# Nanobody design against a Streptomyces CATRA-associated small protein

The target was the CATRA-Associated Small Protein domain-containing protein from Streptomyces, possibly just one domain of it.

Target sequence: MSSLDSGKRVVRVLDRALTWEGTREDWKLVDDRLEQLSSAVSEGEPRSVLRAVVVLERALGQRAPVPITDGRPRPQGIPEPTRETVHRIWHLTGEPEPDTSAGASDGHQ

Starting nanobody, numbered sequentially rather than by an antibody scheme: DVQLQASGGGSVQAGGSLRLSCVASQNILSMINMGWYRQVPGSQRERVALIINKLIILAGSVEGRFTISRDNAKNSIYLQMNNLKPEDSAVYYCRALKDSDYWGQGTQVTVSS

Computed backbone of the complex, before any changes:
């Protein structure tokens, strides 16, 4: 299992998370998986990254849309704290941020 | 401050190889997130390769042709570029991410057809 494949999958799974929808409960699980991924990327351990990516992919891919009914959990987009985690991982991988809102290009602070 | 010194650029015919080197002024073990970027005039800088400790990330356009590595004893990272194409012509920059971004001066790579 190569480090190259893990890096590519990190980029892809983060993009999926940015556009994914899930219930509040679903997002709690996804958030936990993203924190694990963040730690693994920060340490640069390919096997840990792959494991974190795989479980995150499953969390994002295994949920079928729940029909909308009054009083039942409704899917929602990525919560702001979870988006912050995704952006932190993006920064570690050196990819441009998918959001152009800030304009802080230098990164000193 | 971290100082990065990139070298190894030059001119080569398409299909050829070059090896870029980046030597850091501080212990490279404390700078686990390093990489190579490239820029052509009029374009934004793009990521070519990153090495984060043991984790490697390559741009899709160079996958299978470029390899990034680190040599802790020489306090360096390297970019081995094989099967070079004219599209690879650019100024290549070394980068380290520690408490902030640190950049080396560029080294020119020119690939002629």
């Amino acid at each position: 299992m190569s480090s190259l494949d893990s890096g590519k999958r990190v980029v892809r799974v983060l993009d999926r998370a940015l556009t994914w929808e899930g219930t509040r409960e679903d997002w709690k699980l996804v958030d936990d998986r993203l924190e694990q991924l963040s730690s693994a990327v920060s340490e640069g351990e390919p096997r840990s990254v792959l494991r974190a990516v795989v479980v995150l992919e499953r969390a994002l891919g295994q949920r079928a849309p729940v029909p909308i009914t009054d009083g039942r959990p409704r899917p929602q987009g990525i919560p702001e704290p979870t988006r912050e985690t995704v952006h932190r991982i993006w920064h570690l991988t050196g990819e441009p941020e998918p959001d152009t809102s800030a304009g802080a290009s230098d990164g000193h602070q | 401050d971290v100082q990065l010194q990139a070298s190894g650029g030059g001119s080569v015919q398409a299909g050829g190889s070059l090896r870029l080197s980046c030597v850091a002024s501080q212990n490279i073990l404390s700078m686990i997130n390093m990489g190579w970027y490239r820029q052509v005039p009029g374009s934004q800088r793009e990521r070519v390769a990153l090495i984060i400790n043991k984790l490697i990330i390559l741009a899709g356009s160079v996958e299978g042709r470029f390899t990034i590595s680190r040599d802790n004893a020489k306090n360096s990272i390297y970019l081995q570029m094989n099967n070079l194409k004219p599209e690879d012509s650019a100024v290549y920059y070394c980068r380290a991410l520690k408490d902030s971004d640190y950049w080396g001066q560029g080294t020119q790579v020119t690939v002629s057809s």

All structures and outcomes here came from a structure prediction model, and none was tested experimentally.

## CDR2 and CDR3 contacts

Design 1 changed the starting nanobody, the current lead at that point, by L to F at position 55 in CDR2 and L to M at position 97 in CDR3. Predicted affinity decreased sharply. L55 had rested on target G44, sharing a backbone hydrogen bond with it, while L97 lay against target H91. Both replacements were hydrophobic, but the model could not place the variant reliably, so no new contacts explained the loss.

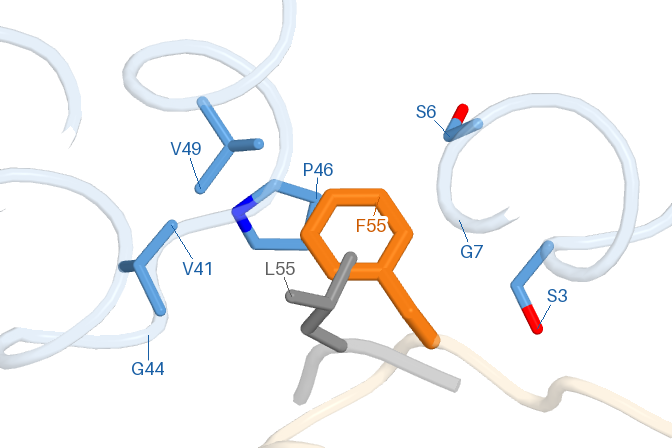
L to F at position 55 near target S6, G7, G44 and V49, with the old side chain gray, the new one orange and target residues blue. The close-ups each come from a single predicted structure, whose polar contacts are dashed; only those that persist from model to model count as bonds in the text.

Design 2 combined K to M at position 54 with R to V at position 95, and was predicted to bind far more weakly. K54 had leaned on target P46 and hydrogen-bonded through its backbone to target S3 and G44. Binder R95, in CDR3, only grazed target H91 and G94. Removing these positive charges may have mattered near the target's glutamates, but the resulting complex was too uncertain to tell.

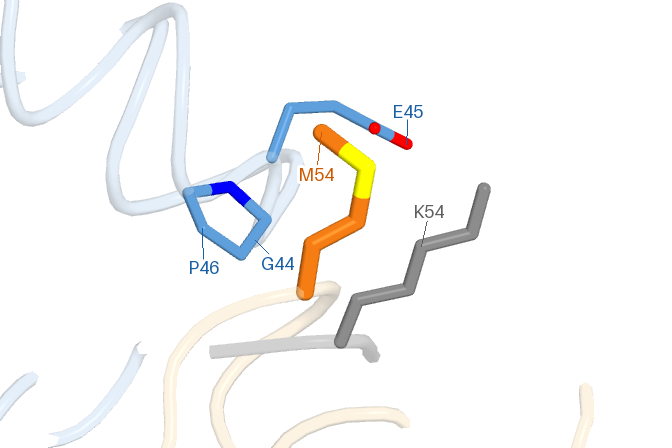
K to M at position 54, overlaid on the lead's pose beside target G44, E45 and P46.

Design 3 carried L to I at position 58 and L to Y at position 97. The predicted effect was negative. The leucines had contacted target L4 and H91, respectively. Isoleucine branches closer to the backbone and tyrosine is bulkier, so either could have upset the fit, though no dependable pose confirmed this.

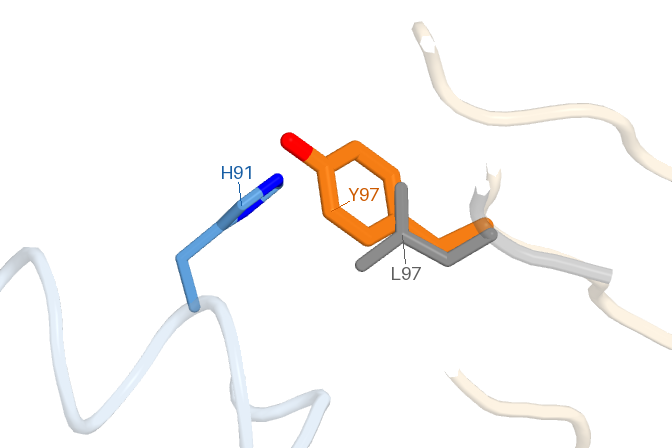
L to Y at position 97 beside target H91.

## CDR2 along target E43 to P46

Design 4, with I to L at position 52 and N to G at position 53, was predicted to diminish binding greatly. Both original residues had sat against target G44, and N53 also hydrogen-bonded to target E45 and the backbone of E43. Glycine has no polar side chain and makes a loop more flexible, which may be why the binder found no settled position.

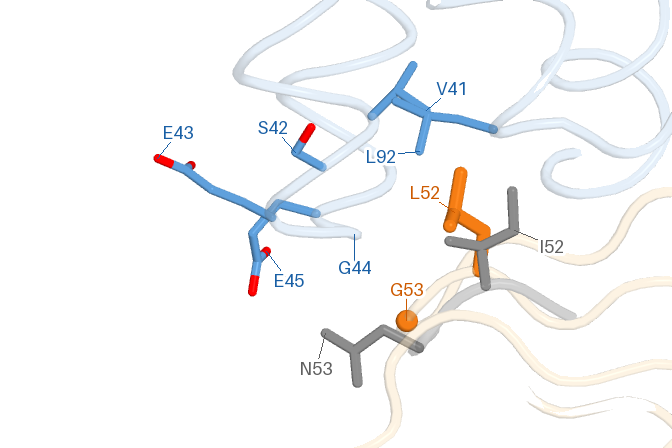
I to L at position 52 and N to G at position 53, with target V41 to E45 and L92.

Design 5 introduced N to K at position 53 and I to S at position 56. Predicted affinity fell steeply. Lysine might have complemented target E43 and E45, but it is much longer than the asparagine that had fitted there. Serine meanwhile removed most of the side chain that had touched target S3. No reliable complex emerged to separate these effects.

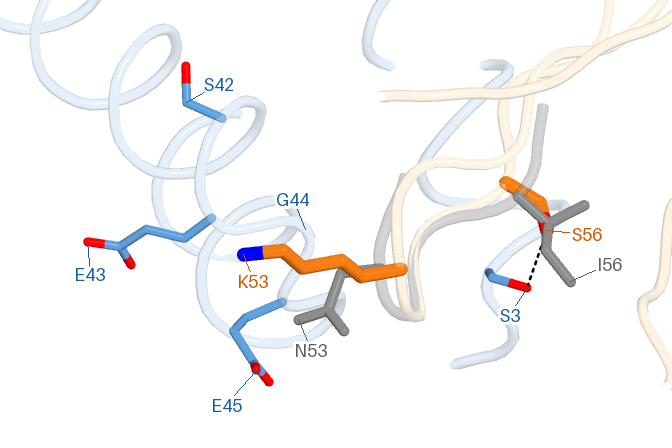
N to K at position 53 and I to S at position 56, near target S3 and S42 to E45.

Design 6 made milder substitutions, N to T at position 53 and I to L at position 56. The pair was predicted to be strongly deleterious, and its placement was unresolved. Threonine remained polar and leucine remained hydrophobic, suggesting that shape mattered as well as chemical class, whether at the target's E43 to E45 stretch or at its S3.

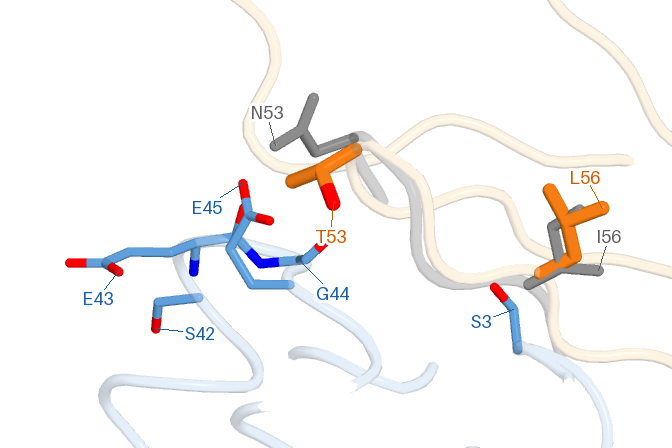
N to T at position 53 and I to L at position 56, overlaid on the lead's pose near target S3 and S42 to E45.

In design 7, the mutations were I to L at position 52 and K to R at position 54. Binding was predicted to be much weaker. The charge was preserved, but the side chains that had met target G44 and P46 changed shape, and the model gave no trustworthy arrangement. Leucine 52 was shared with design 4, although it was never tested alone.

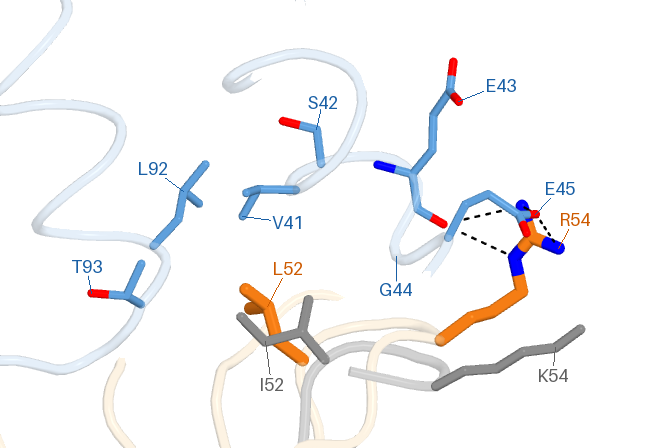
K to R at position 54 and I to L at position 52, with target V41 to E45, L92 and T93.

## CDR3 beyond the contact surface

Design 8 paired S to Y at position 100 with D to G at position 101. The predicted effect was strongly negative. Neither original residue had touched the target consistently, and the variant could not be placed with confidence, so contacts did not explain the result. A change in CDR3 conformation was one possibility. The starting sequence remained the current lead.

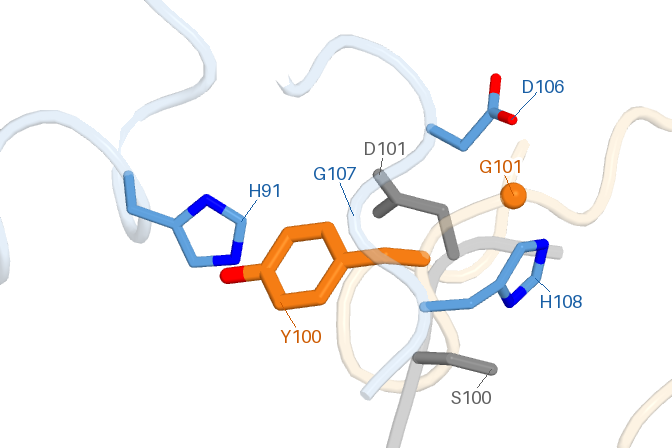
D to G at position 101 and S to Y at position 100, overlaid on the lead's pose with target H91 and D106 to H108.

## The surface between the target's helices

Design 9 brought together L to V at position 50 and L to F at position 55, both in CDR2. Predicted affinity increased greatly. Where L55 had reached only target G44, F55 kept that contact and its backbone hydrogen bond while also covering target S6, G7 and V49. Glycines leave room for a flat ring to approach the backbone, which probably suited phenylalanine.

L50 had pressed on target T93, whereas the smaller V50 only brushed T93 and G94. The hydrogen bonds from binder N53 to target E45 and from the K54 backbone to target S3 disappeared. Since F55 had also been in design 1, its value seemed to depend on the accompanying mutation. Design 9 became the current lead, carrying both mutations forward.

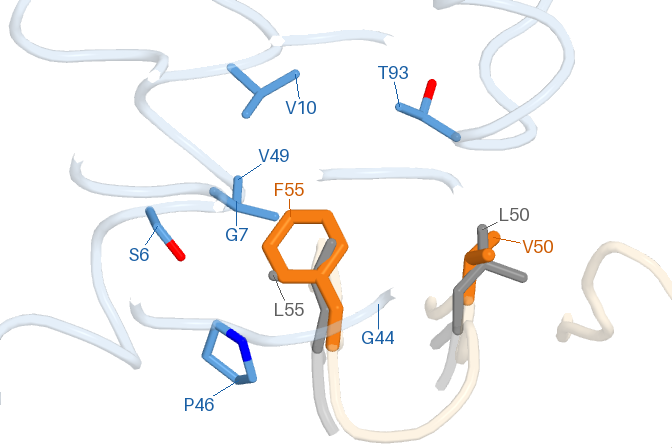
L to F at position 55 and L to V at position 50, among target S6, G7, V10, G44, P46, V49 and T93.

Design 10 changed V to I at position 50 and F to Y at position 55, and was predicted to bind far more weakly than the current lead. Isoleucine added bulk beside target T93. Tyrosine put a hydroxyl on the ring that had lain against target G7, G44 and V49, where it may have lacked room or a partner. Without a credible pose, both explanations stayed tentative.

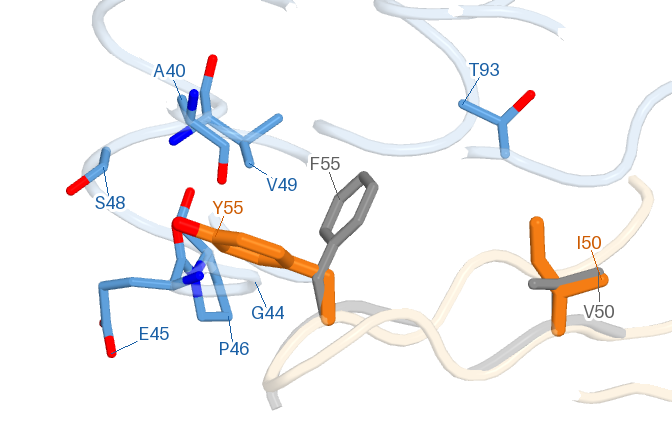
F to Y at position 55 and V to I at position 50, overlaid on the lead's pose with target A40, G44 to P46, V49 and T93.

Design 11 contained L to Q at position 58 and L to M at position 97. These were predicted to boost binding. L58 had no consistent contact in the current lead, whereas Q58 lay against target L4, perhaps because glutamine can offer its carbon chain while leaving its amide in water. M97 kept the contact with target H91 that leucine had made.

Elsewhere, binder I56 gained contact with target L4, I57 with target G7, and R95 formed a hydrogen bond to the backbone of target G94. F55 now also touched target V41. The gain could not be assigned to either mutation, and both were kept as design 11 became the current lead. It included both mutations from design 1, now alongside V50 and Q58, which suggested that context mattered.

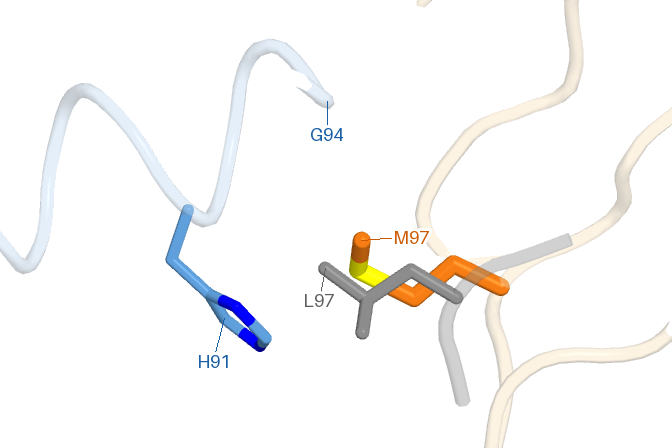
L to M at position 97 beside target H91 and G94.

## CDR2 against target G7 and G44

Design 12 tested F to H at position 55 with I to Y at position 57. Predicted affinity dropped markedly, and no well-defined complex formed. Histidine offered a smaller, more polar ring to the patch including target V41 and V49. Tyrosine may also have been too large for the place I57 had occupied against target G7 and T93.

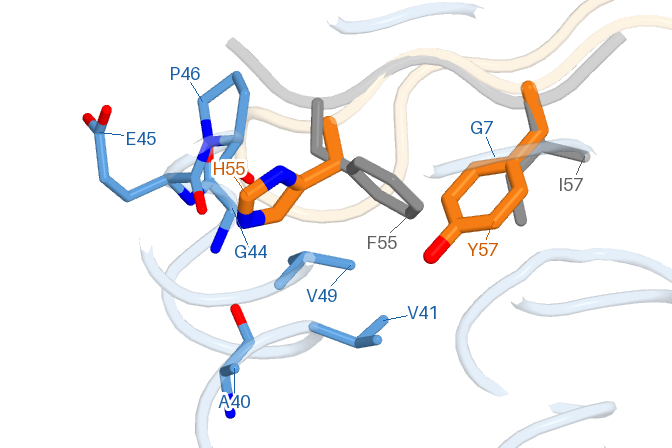
F to H at position 55 and I to Y at position 57, overlaid on the lead's pose with target G7, V41, G44 and V49.

The mutations in design 13 were K to G at position 54 and F to T at position 55. Together they were predicted to be highly deleterious. Both positions had shared backbone hydrogen bonds with target G44. Those bonds need no particular side chain, but losing the lysine on target P46 and the ring between the helices probably removed their support. The variant's pose was uncertain.

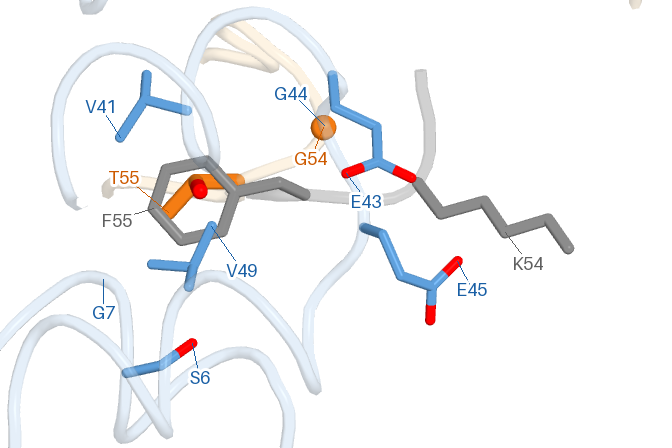
F to T at position 55 and K to G at position 54, overlaid on the lead's pose near target S6, G7, V41, E43 to E45 and V49.

Design 14 took N to D at position 53 and I to L at position 56. It was predicted to bind much more weakly, with no convincing pose. N53 had hydrogen-bonded to the backbone of target E43, and aspartate, though similar in shape, lacks an amide donor and brought negative charge near target E43 and E45. Leucine 56, also present in design 6, may have disturbed the contact with target L4.

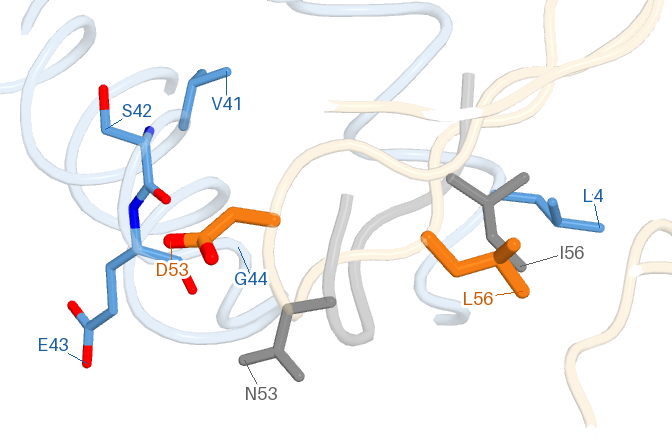
N to D at position 53 and I to L at position 56, overlaid on the lead's pose with target L4 and V41 to G44.

## Contacts around target G94 and L4

Design 15 joined F to Y at position 55 with R to N at position 95. The predicted effect was strongly negative. As in design 10, the extra hydroxyl may have been a poor match for the surface around target V49. Asparagine was also probably too short to reproduce binder R95's hydrogen bond to the target G94 backbone. The model left the new contacts undetermined.

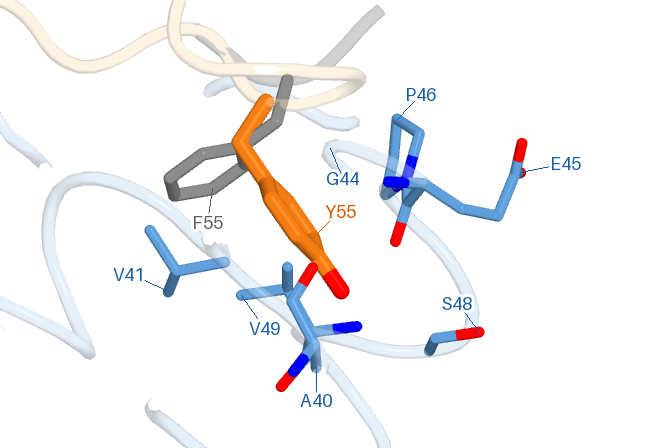
F to Y at position 55, overlaid on the lead's pose with target A40, V41, G44 to P46, S48 and V49.

Design 16, carrying I to F at position 56 and Q to Y at position 58, was predicted to diminish binding severely. Both original side chains had rested on target L4. Aromatic rings can pack well on leucine, but this pair may have crowded the start of the target's helix, and the binder was not placed reliably.

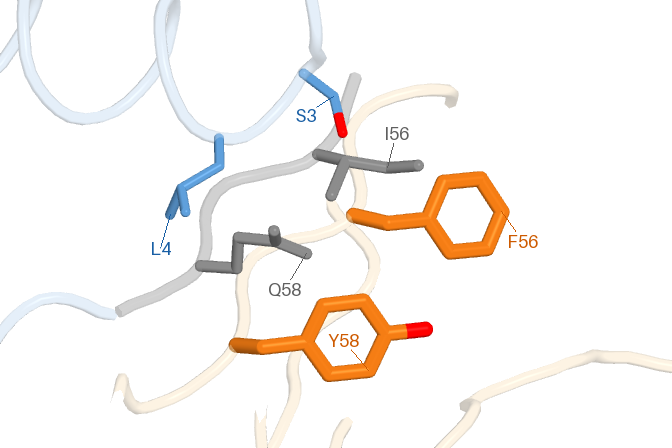
I to F at position 56 and Q to Y at position 58, beside target S3 and L4.

Design 17 substituted Q to I at position 58 and R to Q at position 95. Predicted affinity decreased by a wide margin. Isoleucine, also tried in design 3, replaced the flexible side chain on target L4 with a branched one. Glutamine lacked arginine's reach and charge for engaging the target G94 backbone. With the complex poorly determined, either could have been responsible.

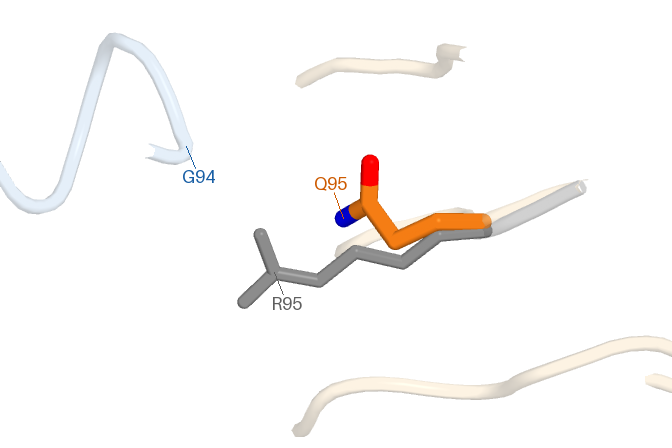
R to Q at position 95, overlaid on the lead's pose beside target G94.

## What the target favored

Design 11 was the best overall, with V50, F55, Q58 and M97. It was predicted to bind far more tightly than the starting nanobody, although its modelled interface was only moderately confident.

Final sequence: DVQLQASGGGSVQAGGSLRLSCVASQNILSMINMGWYRQVPGSQRERVAVIINKFIIQAGSVEGRFTISRDNAKNSIYLQMNNLKPEDSAVYYCRAMKDSDYWGQGTQVTVSS

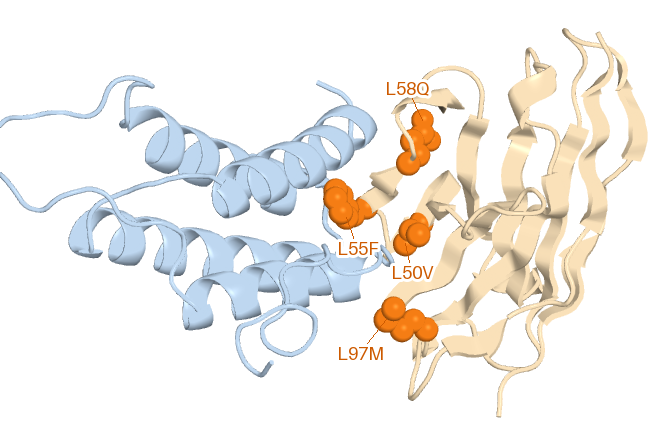
The final complex, with the target pale blue, the binder pale orange and side chains that differ from the start as orange spheres.

The predictions favored a CDR2 fitted closely around target G44. Binder N53 supplied a short, neutral hydrogen-bonding side chain, K54 rested on target P46, and the backbones of K54 and F55 bonded to G44. Position 55 did best with a nonpolar aromatic ring across target S6, G7, V41, G44 and V49, accompanied by a small valine at position 50. Binder I56, I57 and Q58 provided medium-sized side chains along target L4 and G7, and framework E63 formed a salt bridge with target K8.

On the other side, the predictions favored hydrogen bonds to the target's backbone: binder N33 to L92, R47 to T93, and Y37 and R95 to G94. R47 also formed a salt bridge with target E95, and a flexible, hydrophobic M97 lay on target H91. Binder N33, Y37, R47 and E63 were never varied.

Every mutation was tested in a pair, so the cautions are provisional. The predictions argued against polar or small residues at position 55, aromatic bulk at positions 56 to 58 or 97, shorter replacements for R95, and even conservative changes at positions 52 to 54.